The target was ATP synthase subunit delta from Streptococcus, possibly a single domain of it.

Target sequence: MDRKTQALVEQYADSLSQVALEKGLVSEIQEELSTYLTVFKETQLSAYLSSLALAREDKVSLVRNLEEFSSHYLKNFFEVILLNERERLIEPIFQAVSDKLVQATREFPVTVTTTVPLTQEQKERILKLSHQKFEINAQDIIEDFDDSIIGGFVLKANNKIIDTSIRSQLQQLKNNLK

Starting binder sequence: SRLERFLQAFLKVFVVYLNRAISYFLKGPGGARRAARVVRRLRYFIARFEAARTLDEKERVIEEAAQ

All structures and effects on binding were computed predictions, not measurements.

## Variant 1: L18->Y

In the starting binder, L18->Y was predicted to reduce binding sharply. L18, in the binder's first helix, had rested against target T43, Y48 and L62, whereas the tyrosine version could not be placed reliably. A larger ring with a polar tip probably did not fit there. The start remained the template, meaning the best design so far.

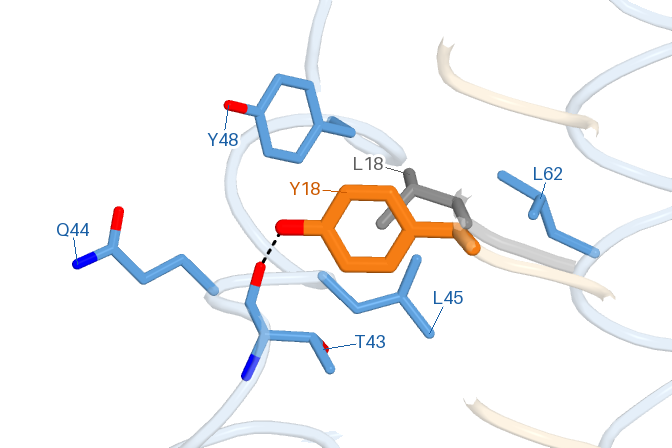
L18->Y near target T43, Y48 and L62, with the old side chain gray, the new one orange and target residues blue. Dashes in these pictures mark polar contacts in a single prediction; the text follows the consensus of the predictions, so the two can differ.

## Variant 2: S23->T and V39->L

Versus the template, the variant with S23->T and V39->L was modelled as a much stronger binder. T23 kept serine's hydrogen bond to target N65. In the second helix, binder V39 had only grazed target E42, while the longer leucine reached target T43. That added packing may have helped, but neither edit was tested alone. Both entered the template.

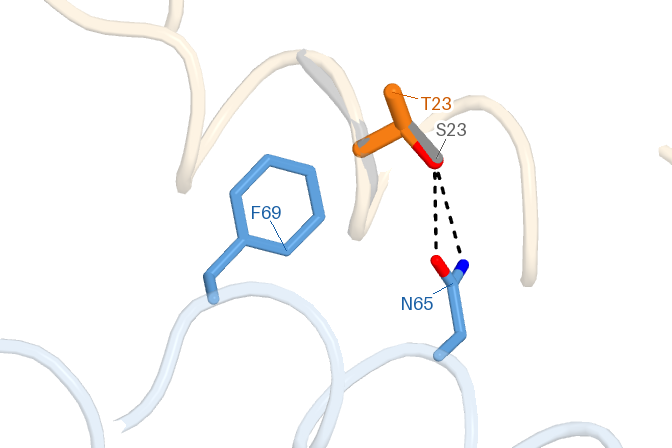
S23->T beside target N65 and F69.

## Variant 3: F25->R and K27->Q

Together, F25->R and K27->Q seemed to hurt predicted binding badly. R25 still touched target V39 and E42 and formed a salt bridge with the latter, but lost the ring's contact with T43. Q27 hardly reached target F69, where lysine had packed. The lost packing plausibly outweighed the new charge pair, and both edits were dropped.

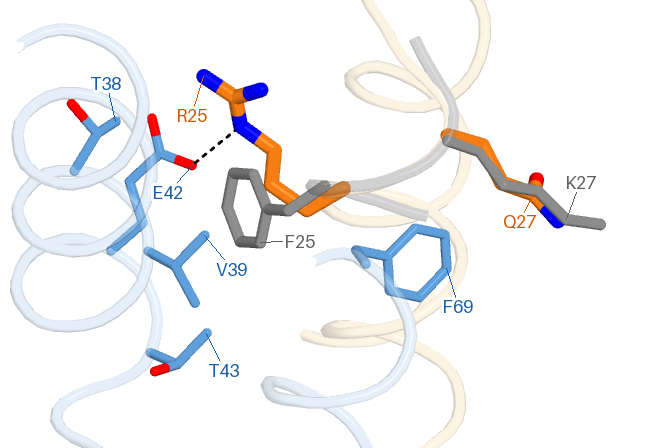
F25->R and K27->Q with target V39, E42, T43 and F69.

## Variant 4: F6->L and N19->L

Set against the template, F6->L with N19->L was computed to be far worse. Binder position 6 had no lasting target contact with either residue. L19 preserved the packing against target L62 and N65 and a backbone hydrogen bond, but lost asparagine's side-chain hydrogen bonds to S61 and N65. That loss was a plausible cause, though not an isolated one. Neither edit was kept.

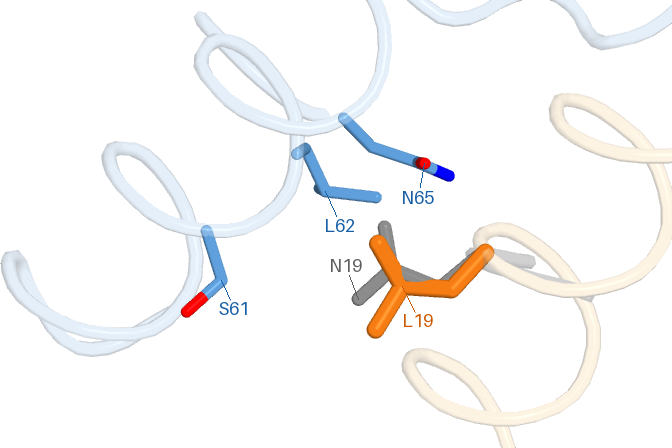
N19->L beside target S61, L62 and N65.

## Variant 5: N19->F

In this binder, N19->F greatly reduced predicted binding. Phenylalanine lay against target N65 but gave up the L62 contact and, like leucine, the side-chain hydrogen bonds to S61 and N65. This single edit strengthened the inference that the site needed a polar partner. N19 stayed.

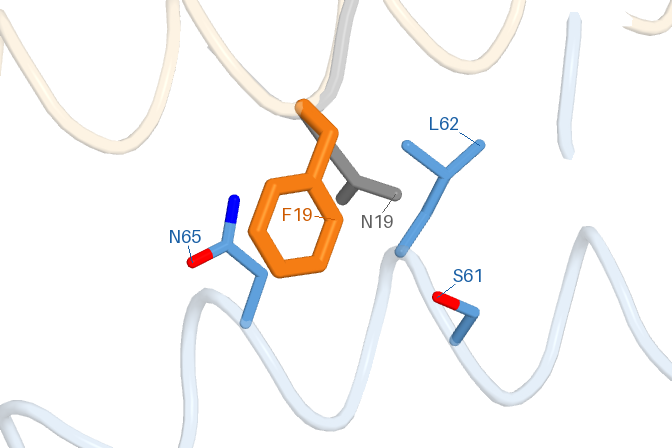
N19->F with target S61, L62 and N65.

## Variant 6: L26->F

The L26->F variant was expected to bind about as well as the template. Both side chains touched target Y36, V39 and F69, and the ring exchanged L66 for T35. One set of nonpolar contacts apparently substituted for another, and the template retained leucine.

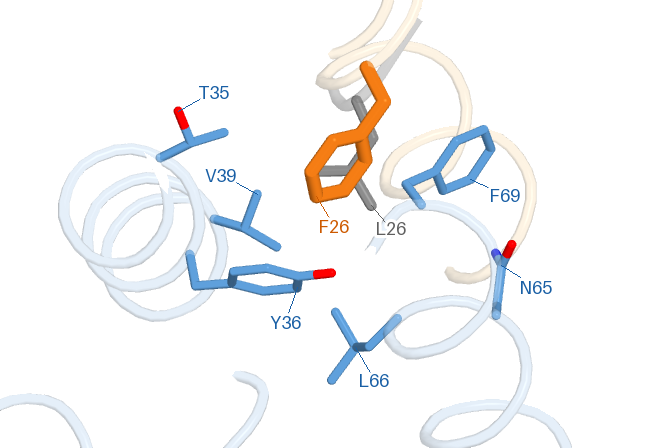
L26->F among target T35, Y36, V39, L66 and F69.

## Variant 7: V15->N

The V15->N edit appeared to hurt severely in the prediction. Valine had sat against target D58 and L62; with asparagine, no dependable binding arrangement emerged. Covering an amide without supplying hydrogen-bond partners is costly, which may explain the result. The edit was discarded.

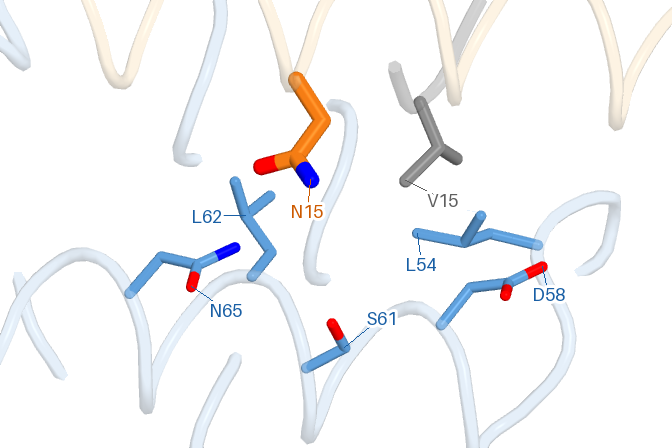
V15->N near target L54, D58 and L62.

## Variant 8: L39->R

Compared with the template, L39->R gave a far worse prediction. Arginine kept leucine's contact with target T43 and added a salt bridge to E42 and a hydrogen bond to its backbone. However, binder I22 lost target N65 and binder F25 lost target T43, although each gained another contact. Disturbed packing nearby may have cost more than the polar bonds returned. L39 remained.

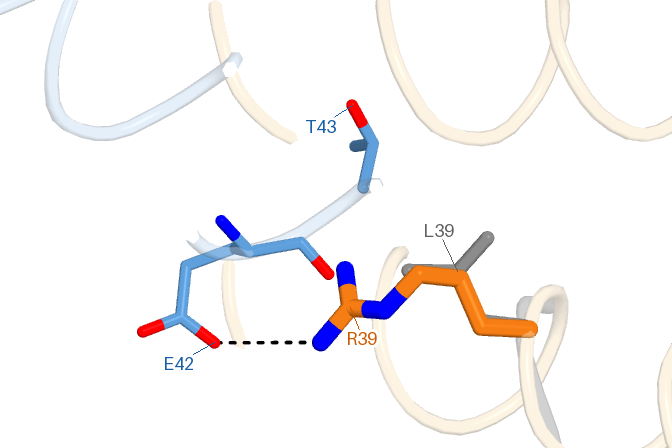
L39->R beside target E42 and T43.

## Variant 9: L11->V and N19->V

Here, L11->V with N19->V lowered modelled binding steeply. V11 still reached target L54 but no longer A53. V19 touched only target N65 and made none of asparagine's hydrogen bonds. This fitted the earlier results at position 19, although either edit could have contributed. The template was unchanged.

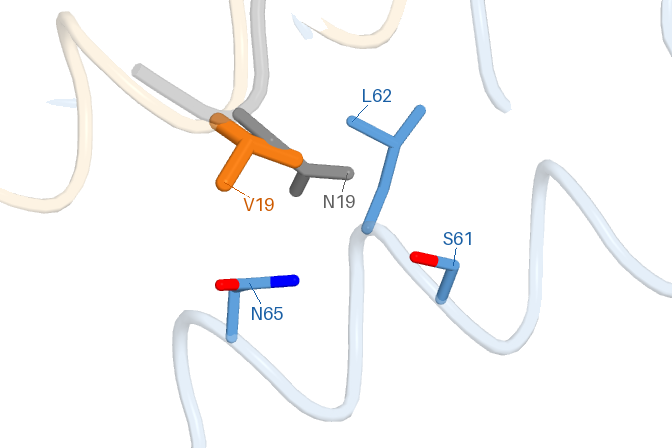
N19->V near target S61, L62 and N65.

## Variant 10: L7->E

Versus the template, the L7->E variant was predicted to be the stronger binder. Neither side chain at this first-helix position touched the target consistently, so the contacts did not explain the gain. E7 was carried forward.

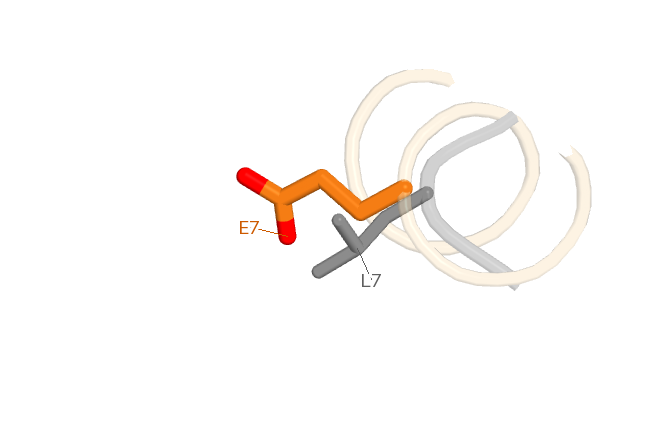
L7->E, with no target residue close enough to be drawn.

## Variant 11: L26->F

Repeated on the template carrying E7, L26->F seemed to do little to predicted binding. The ring again traded target L66 for T35 while keeping Y36, V39 and F69, suggesting that this patch accepted either hydrophobic shape. Leucine was retained.

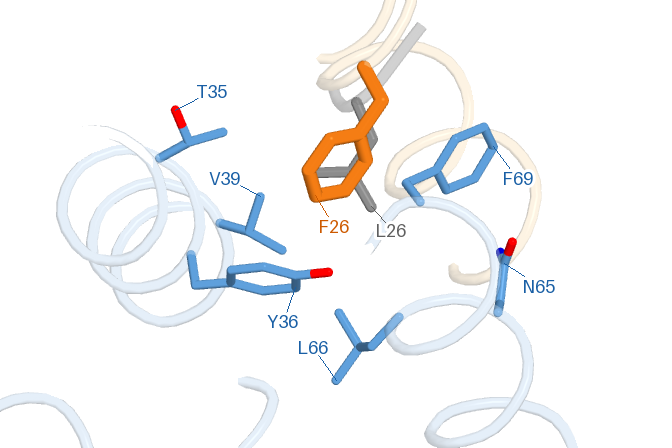
L26->F with target T35, Y36, V39, L66 and F69.

## Variant 12: I22->Q

With the template as reference, I22->Q was computed to be much worse. Isoleucine had nestled against target L45 and N65, and the glutamine version had no trustworthy placement. As at binder position 15, an amide probably made a poor replacement for a branched hydrocarbon. I22 stayed.

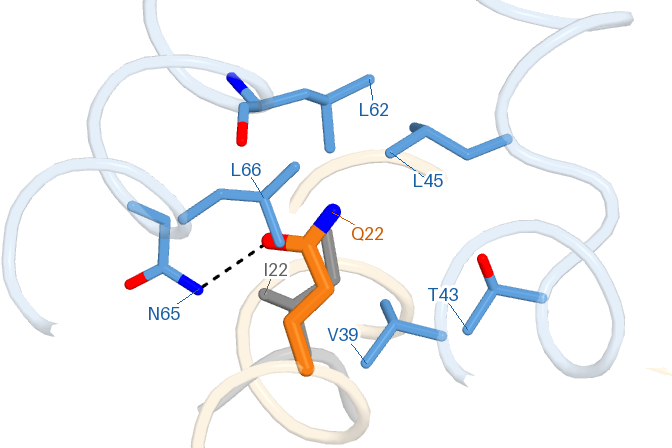
I22->Q among target V39, L45, N65 and L66.

## Variant 13: V15->M

In this binder, V15->M reduced predicted binding. Methionine kept target D58 and L62 but lost L54. Nearby, binder L11 lost target A53, and binder K12 lost its salt bridge to target E57 and its packing against D58. Being nonpolar was apparently not enough: the site seemed to prefer a compact side chain too. Valine was kept.

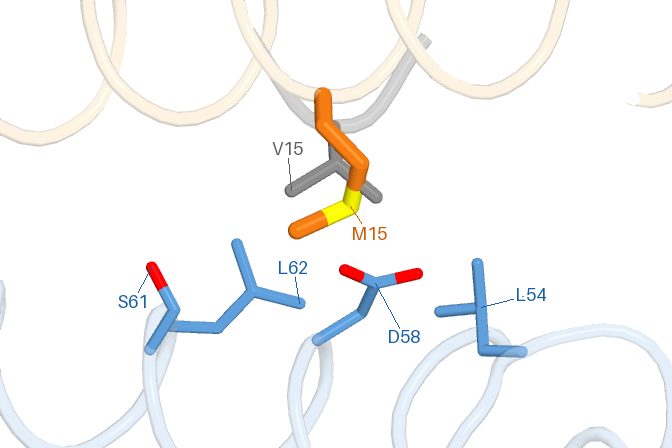
V15->M beside target L54, D58 and L62.

## Variant 14: F14->Y

Relative to the template, the F14->Y variant was modelled as the weaker binder. Both rings leaned on target Y48, but the added hydroxyl found no hydrogen bond to the target. Binder L18 lost target T43, while binder I22 gained target L66. The longer side chain may have shifted the fit unfavorably, and it was not adopted.

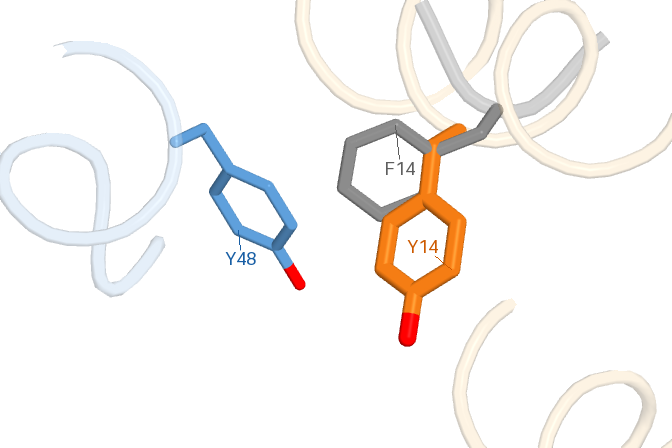
F14->Y next to target Y48.

## Variant 15: L11->E

The L11->E edit seemed to hurt computed binding. Leucine had touched A53 in a target loop, whereas glutamate lay against L54, and binder K12 stopped packing against target D58. A charge probably suited these nonpolar loop residues poorly. L11 remained.

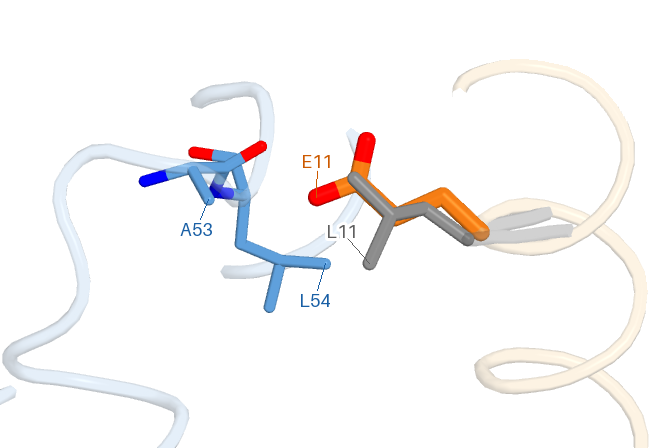
L11->E near target A53 and L54.

## Variant 16: F14->Q

Set against the template, F14->Q was predicted to bind better. Glutamine preserved the packing against target Y48 and added a hydrogen bond to it, which neither ring had made. Binder Q8 also gained a hydrogen bond to the backbone of target A53, while packing elsewhere showed both gains and losses. The new polar bonds plausibly tipped the balance, and Q14 joined the template.

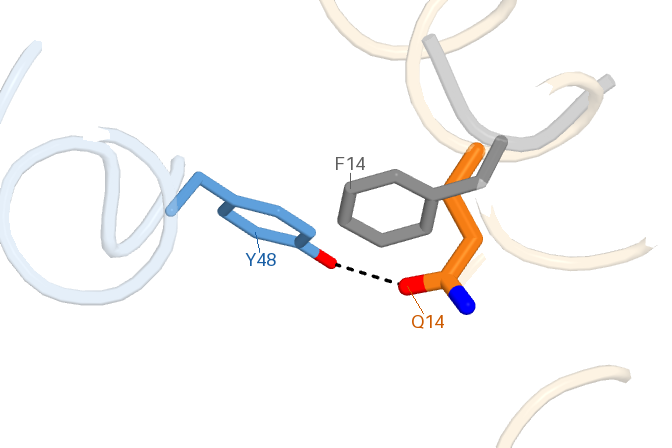
F14->Q next to target Y48.

## Variant 17: F25->Y

In this binder, F25->Y did not appreciably alter predicted binding. Both rings covered target V39 and E42, and the hydroxyl added no contact, so the shared ring was probably what mattered. The template kept F25.

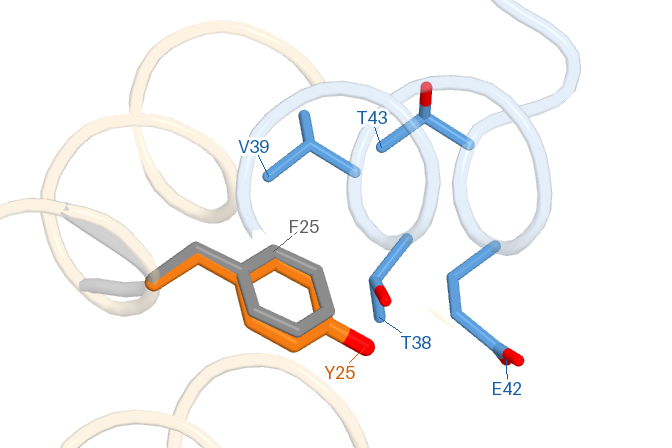
F25->Y with target T38, V39, E42 and T43.

## The design and its interface

The best design overall was variant 16, which carried L7->E, F14->Q, S23->T and V39->L and was predicted to bind far better than the start.

Final binder sequence: SRLERFEQAFLKVQVVYLNRAITYFLKGPGGARRAARVLRRLRYFIARFEAARTLDEKERVIEEAAQ

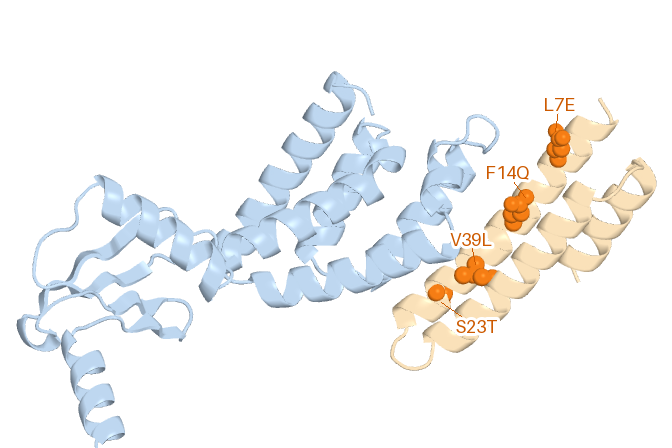
The whole final complex, with the target pale blue, the binder pale orange and side chains that differ from the start as orange spheres.

The predictions favored a hydrophobic stripe along the binder's first helix: L11 at target A53, a compact V15 at target L54, D58 and L62, L18 at target T43, Y48 and L62, and I22 at target N65 and L66. Farther along they were more tolerant, accepting phenylalanine or tyrosine at binder position 25 and leucine or phenylalanine at 26. On the second helix, they preferred leucine to arginine at position 39.

Beside this stripe, they favored polar side chains with definite partners: binder Q14 with target Y48, and binder N19 with target S61 and N65. In the best model, binder T23 also bonded to target N65, and binder K12 paired with target E57 and D58. Glutamate was preferred at binder position 7 despite making no steady contact. The predictions argued against polar or bulkier replacements in the middle of the stripe, a negative charge at position 11, hydrophobic replacements for N19, and salt bridges gained at the expense of existing packing.